The target is the SKP1 component dimerisation domain-containing protein of Asparagus officinalis.

Target sequence: MLRTKDNKLVEMEEGAAKLSGVLRRQIEEGFVGVAIPVDVKKKTLKRVRVYCDVHSPWAAWCEEVKKGFDDELAETFSFDIRFFMFQAAICLEITGLVDLLGETLAAKMSGKSVDELLTMIKEDNELTPEEEEQVIKDLQRIVG

Starting nanobody, numbered sequentially rather than by an antibody scheme: EVQLVESGGGLVQAGGSLRLSCVASGIILDGDGTAWYRQPPGNERDWVATIYGRFTAYADSVKGRFTVSRDNAKNTLYLQMNSLEPEDTATYYCWDAENRIWGQGTLVTVSS

Every structure and outcome described here comes from computational prediction, and none from measurement.

## Variant 1: positions 52 and 53

We change the binder's Tyr52 to Arg and Gly53 to His, which is predicted to be severely damaging. In CDR2, Tyr52 rests against target Phe69, Glu72 and Phe77, but the variant cannot be placed reliably. A charge probably suits those phenylalanines poorly, though His53 may share the blame.

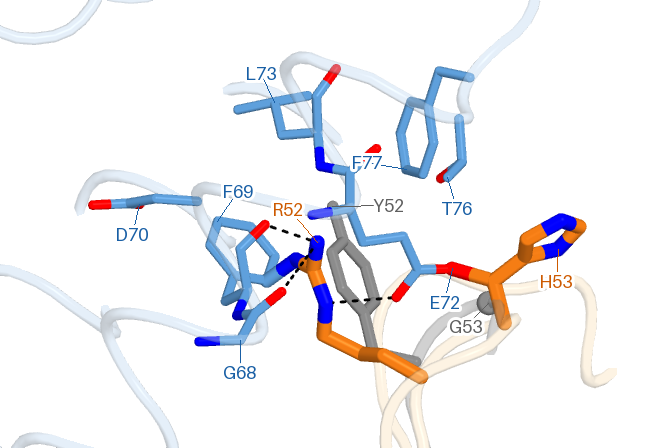
Tyr52 to Arg and Gly53 to His near target Phe69 and Glu72, with old side chains gray, new ones orange and target residues blue. In every panel, a dashed line is a polar contact in that particular model; only those that persist from model to model count as bonds in the text.

## Variant 2: positions 99 and 100

Changing Asn99 to Trp and Arg100 to Leu comes out far behind in the prediction. In the parent sequence, Asn99 hydrogen-bonds to target Lys46, and Arg100 forms salt bridges with target Glu13 and Asp53. No trustworthy complex emerges, perhaps because hydrophobic side chains cannot replace these polar CDR3 links.

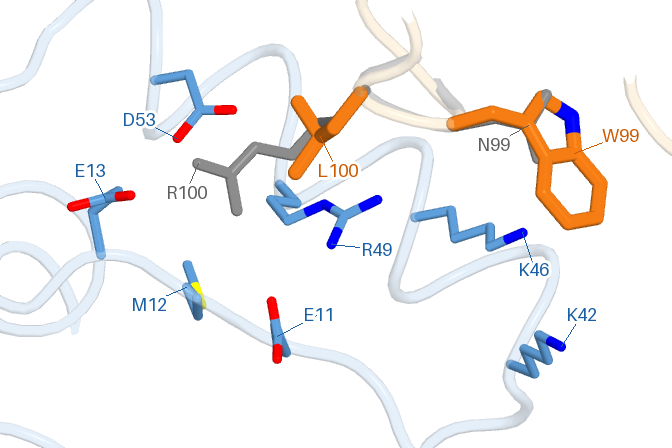
Asn99 to Trp and Arg100 to Leu, overlaid on the parent pose, near target Glu13, Lys46 and Asp53.

## Variant 3: positions 31 and 98

Gly31 to Tyr with Glu98 to Leu is computed to be favorable. Tyr31 gives CDR1 a ring against target Phe77 and Ile81. Leu98 gives up a salt bridge to target Arg47, but lies along Lys46 and Arg47 and keeps the backbone hydrogen bond to Arg49. Added nonpolar contact plausibly helps. Both changes enter the parent sequence.

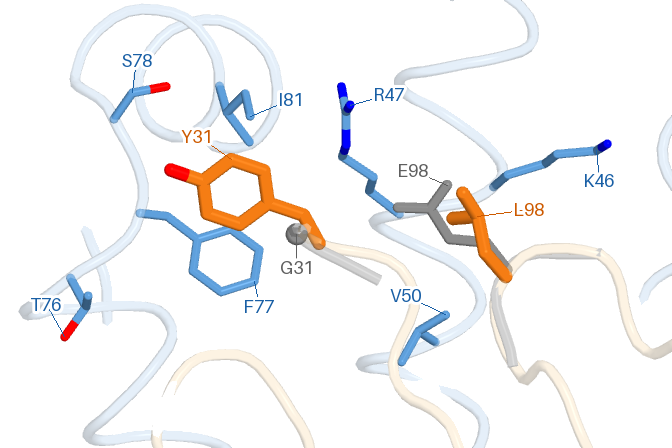
Gly31 to Tyr and Glu98 to Leu near target Arg47, Phe77 and Ile81.

## Variant 4: positions 31 and 98

Tyr31 to Lys with Leu98 to Glu is inferior by the score. Lys31 still reaches target Ile81 but loses Phe77. Glu98 restores the salt bridge to target Arg47, which apparently does not repay the lost packing.

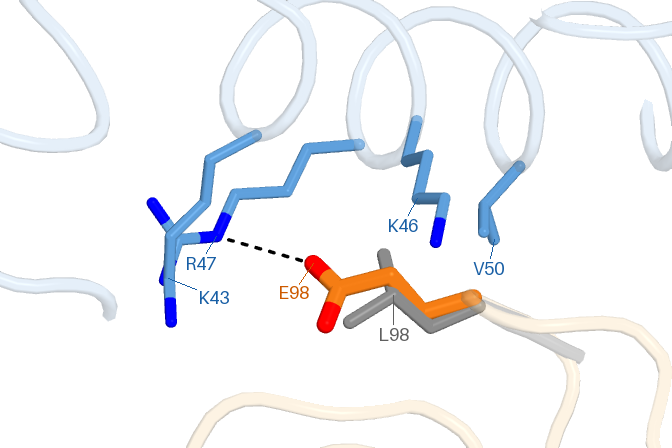
Leu98 to Glu beside target Lys46 and Arg47.

## Variant 5: positions 99 and 100

Changing Asn99 to Asp and Arg100 to Phe is predicted to impair binding. Asp99 turns the hydrogen bond with target Lys46 into a salt bridge, while Phe100 meets target Glu11 and Arg49 but cannot pair with Glu13. Losing arginine's charge may outweigh the gains.

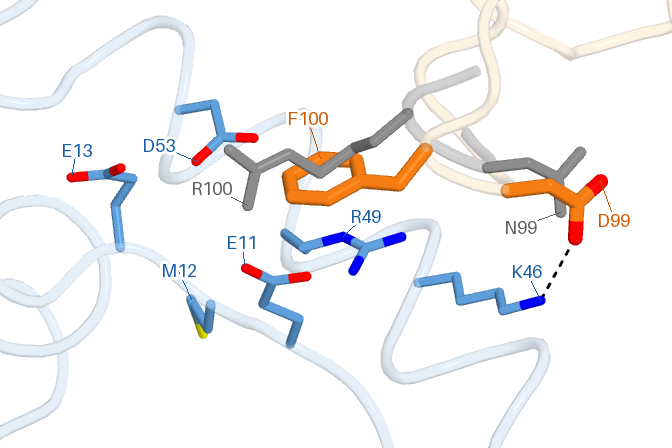
Asn99 to Asp and Arg100 to Phe near target Glu13, Lys46 and Arg49.

## Variant 6: positions 32 and 99

Asp32 to Val with Asn99 to Ala is computed to be unfavorable. Asp32 only grazes target Val50, and valine makes no lasting contact. Ala99 loses the hydrogen bond to target Lys46, which seems the likelier cost.

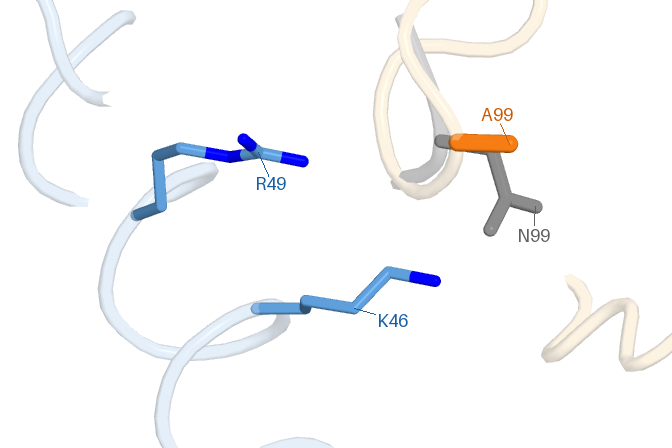
Asn99 to Ala beside target Lys46 and Arg49.

## Variant 7: positions 32 and 98

Next, Asp32 to Tyr with Leu98 to Glu comes out behind in the prediction. Tyr32 finds no stable partner, and Glu98 loses leucine's contact with target Arg47, this time without a salt bridge. Both returns to glutamate fare worse, suggesting a preference for a nonpolar side chain.

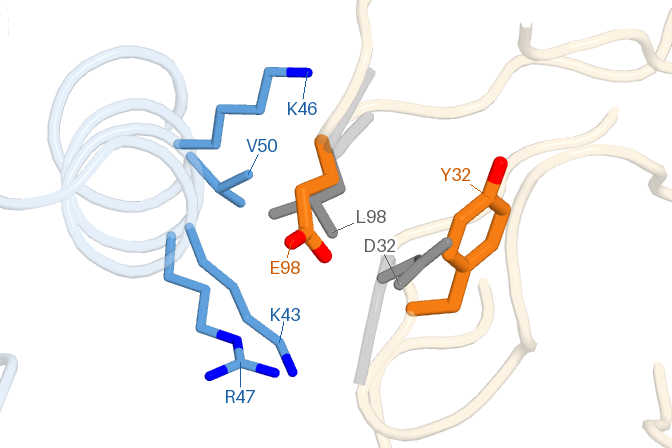
Asp32 to Tyr and Leu98 to Glu near target Lys46, Arg47 and Val50.

## Variant 8: positions 52 and 54

Tyr52 to Asn with Arg54 to Leu is predicted to impair binding greatly. The smaller Asn52 keeps target Phe69 and Glu72 but misses Phe77. Leu54 retains the backbone hydrogen bond to Glu72, yet loses both packing and a hydrogen bond with target Thr76. Either position could be responsible.

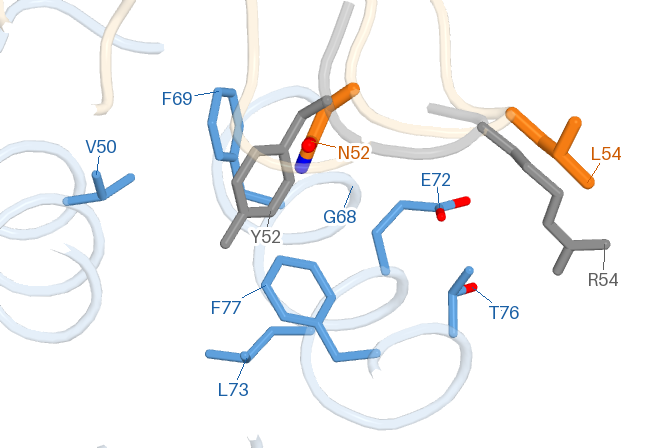
Tyr52 to Asn and Arg54 to Leu near target Glu72, Thr76 and Phe77.

## Variant 9: positions 52 and 98

With Tyr52 to Arg and Leu98 to Asp, the variant is far inferior by the score. Its placement is too uncertain to read contacts. Charges replace both the ring against target Phe69 and Phe77 and the leucine along Lys46 and Arg47, probably disrupting two packing sites.

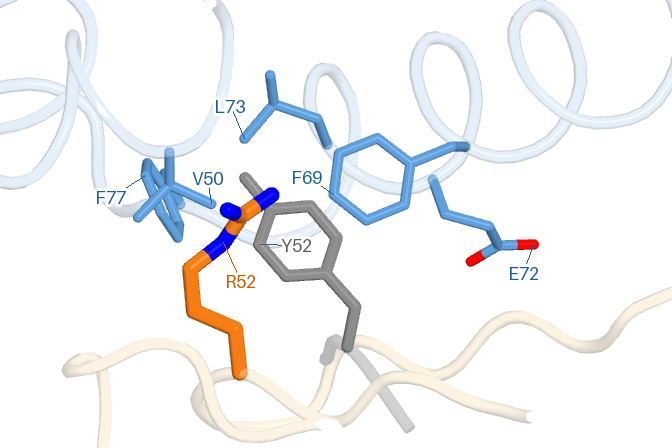
Tyr52 to Arg near target Phe69, Glu72 and Phe77.

## Variant 10: positions 31 and 55

Tyr31 to Leu with Phe55 to Lys is computed to be strongly unfavorable. Leu31 loses target Ile81 and merely brushes Phe77, while Lys55 keeps target Gly68 and Glu72 but loses Val65 and Phe69. New contacts elsewhere, including a salt bridge from binder Asp32 to target Arg47, seem unable to replace that hydrophobic packing.

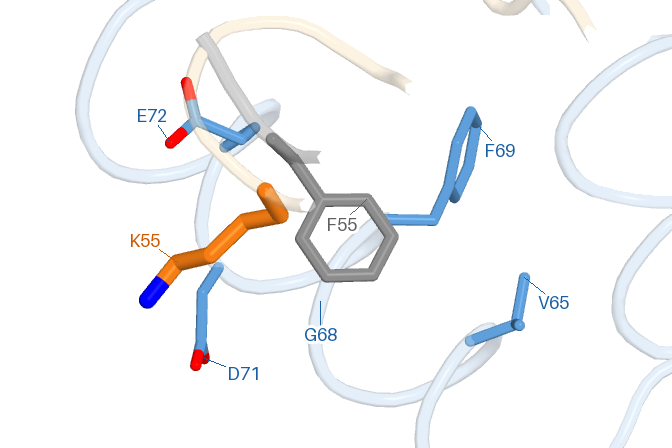
Phe55 to Lys near target Val65, Phe69 and Glu72.

## Variant 11: positions 52 and 55

Changing Tyr52 to Gln and Phe55 to Ile is predicted to be highly damaging. Of the former target partners, Gln52 keeps only Phe69 and Ile55 only Gly68. Binder Trp47 also parts from target Trp61. Despite gains in other loops, removing both rings appears to loosen this side of the interface.

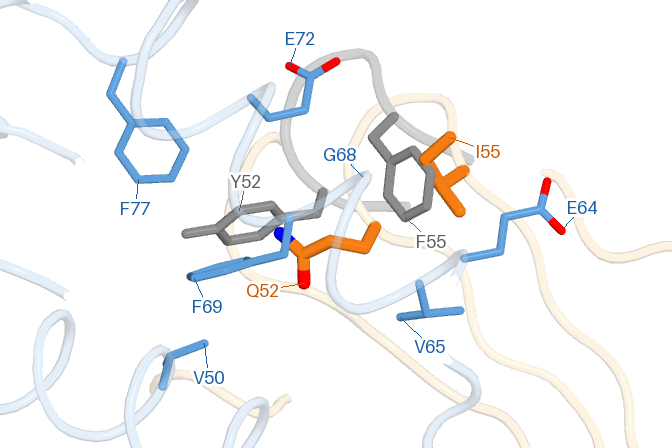
Tyr52 to Gln and Phe55 to Ile near target Gly68, Phe69 and Phe77.

## Variant 12: positions 97 and 98

Ala97 to Lys with Leu98 to Phe falls behind in the prediction. Lys97 presses against target Val50 and Phe69, where alanine makes little contact, and Phe98 adds target Lys43. These extra contacts do not explain the result, although placing a charge among hydrophobic residues may be costly.

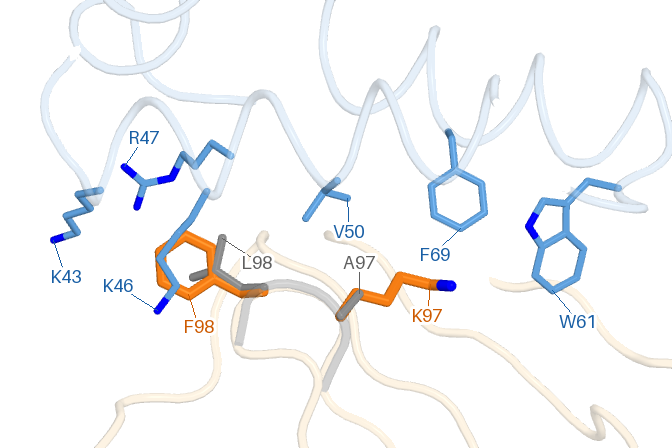
Ala97 to Lys and Leu98 to Phe near target Lys43, Val50 and Phe69.

## Variant 13: positions 52 and 55

Tyr52 to Phe with Phe55 to Leu is inferior by the score. Phe52 preserves tyrosine's partners, whereas Leu55 loses target Val65 and Glu72. That points tentatively to position 55.

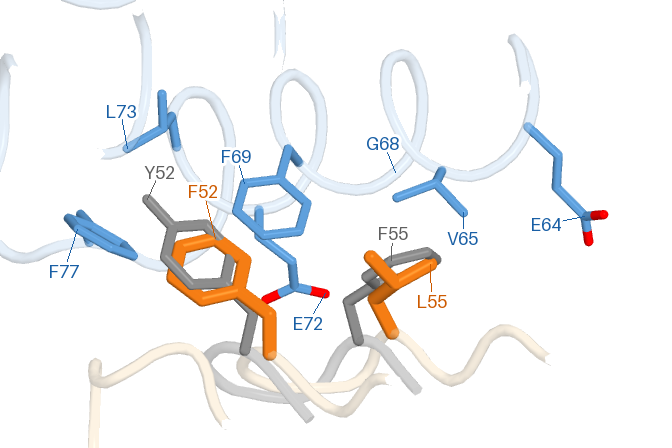
Tyr52 to Phe and Phe55 to Leu near target Val65, Phe69 and Glu72.

## Variant 14: positions 33 and 52

Gly33 to Met with Tyr52 to Phe is predicted to be advantageous. Where glycine has no consistent contact, Met33 reaches target Val54, Trp61 and Phe69. Phe52 keeps tyrosine's partners, and binder Trp95 gains target Trp61, although binder Phe55 loses Phe69 and Glu72. Methionine filling a hydrophobic space is the likely benefit, but it is not tested alone. Both changes join the parent sequence.

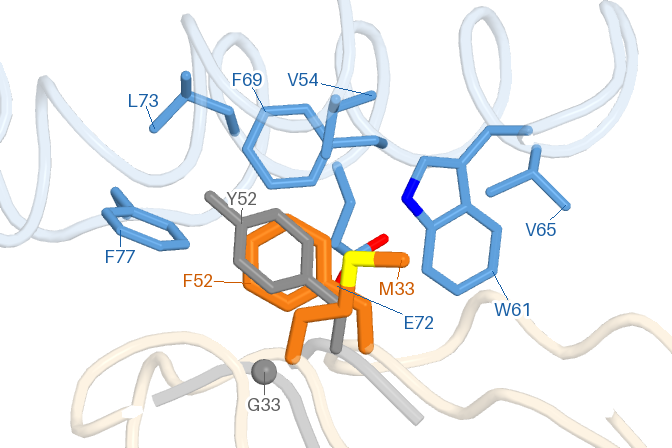
Gly33 to Met and Tyr52 to Phe near target Val54, Trp61 and Phe69.

## Variant 15: positions 55 and 100

Changing Phe55 to Tyr and Arg100 to Leu is predicted to impair binding. Tyr55 adds a hydrogen bond to the backbone of target Glu64. Leu100, however, loses arginine's salt bridge to target Asp53 and its hydrogen bond to the Glu11 backbone, plausibly the larger effect.

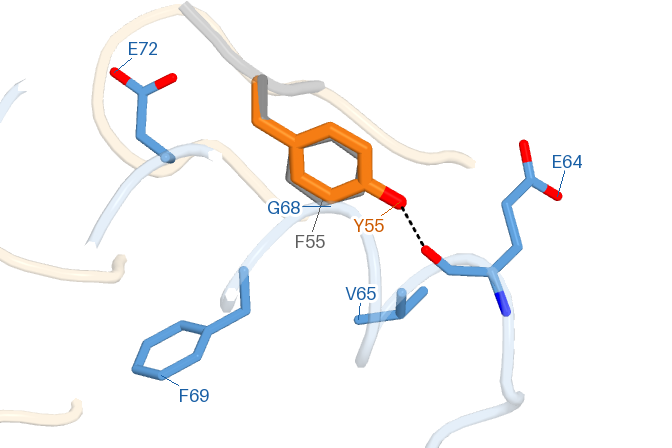
Phe55 to Tyr near target Glu64, Val65 and Gly68.

## Variant 16: positions 31 and 98

Tyr31 to Lys with Leu98 to Met is predicted to be tolerated, leaving the parent sequence in place. Lys31 keeps only target Ile81, and Met98 keeps Arg47 and Arg49 while losing Lys46 and Val50. Tyr31 thus seems replaceable here, hinting that glutamate is the liability in variant 4, though the backgrounds differ.

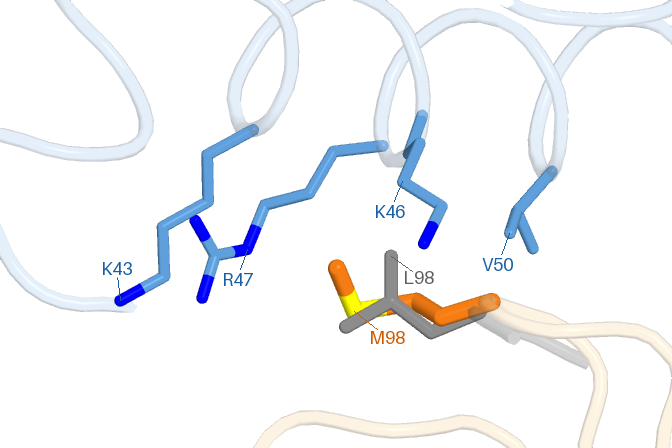
Leu98 to Met near target Lys46, Arg47 and Val50.

## Variant 17: positions 52 and 55

Phe52 to Tyr with Phe55 to Ile is computed to be unfavorable. Either ring at 52 has the same partners, but Ile55 loses target Val65. The shorter, branched side chain may cover this helix less well.

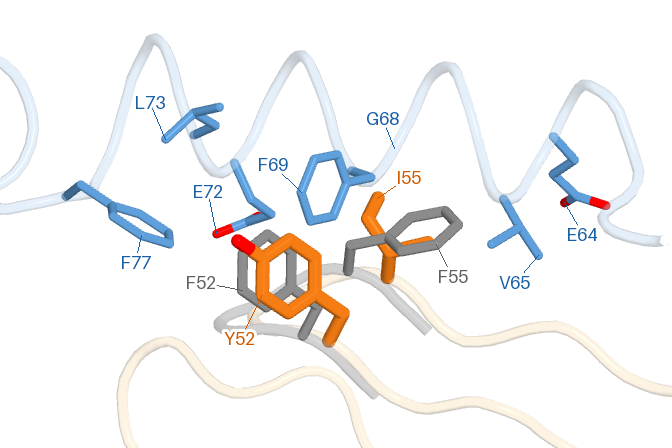
Phe52 to Tyr and Phe55 to Ile near target Val65, Gly68 and Phe69.

## Variant 18: positions 53 and 55

Gly53 to Asn with Phe55 to Met comes out about level in the prediction. Asn53 adds a hydrogen bond to target Thr76, Met55 trades target Val65 for Glu72, and binder Arg54 gains salt bridges to target Glu72 and Glu75. Gains and losses may cancel, and the parent sequence stays.

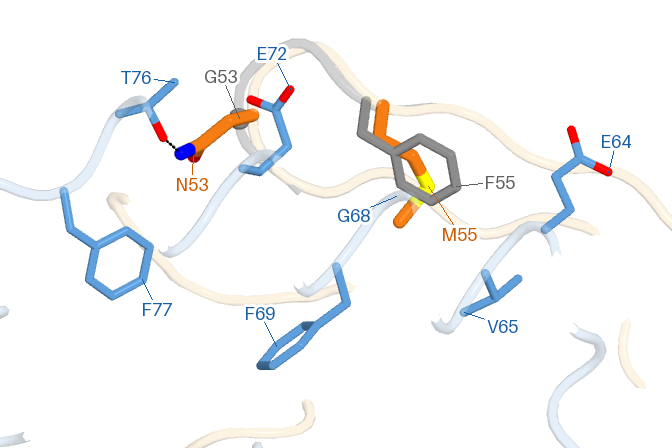
Gly53 to Asn and Phe55 to Met near target Val65, Glu72 and Thr76.

## What the predictions favor

The best design is variant 14, which carries Gly31 to Tyr, Gly33 to Met, Tyr52 to Phe and Glu98 to Leu. It is far superior to the start by the score, and its interface is confidently predicted.

Final sequence: EVQLVESGGGLVQAGGSLRLSCVASGIILDYDMTAWYRQPPGNERDWVATIFGRFTAYADSVKGRFTVSRDNAKNTLYLQMNSLEPEDTATYYCWDALNRIWGQGTLVTVSS

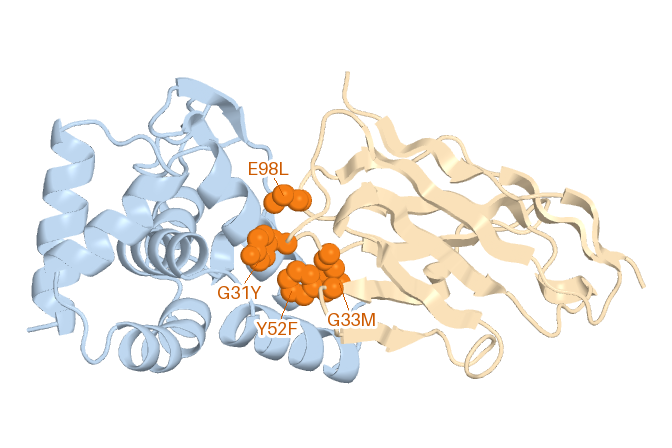
The final complex, with the target pale blue, the binder pale orange and the changed side chains as orange spheres.

The predictions favor covering the target's hydrophobic helical surface. That means an aromatic ring at binder position 52 against target Phe69 and Phe77, methionine at 33 reaching Val54, Trp61 and Phe69, and binder Trp47 and Trp95 against Trp61. Position 55 suits phenylalanine over target Val65 and Gly68, with methionine tolerated alongside binder Asn53. Tyrosine at 31 covers target Phe77 and Ile81 but appears less essential.

In CDR3, they favor a small residue at 97, leucine or methionine at 98 along target Arg47, and polar contacts from Asn99 to target Lys46 and from Arg100 to the nearby acidic residues.

They disfavor variants with arginine, asparagine or glutamine at 52, lysine, leucine or isoleucine at 55, an acid at 98, or a hydrophobic replacement for Arg100. Since the changes all come in pairs, each preference for a single position remains an inference.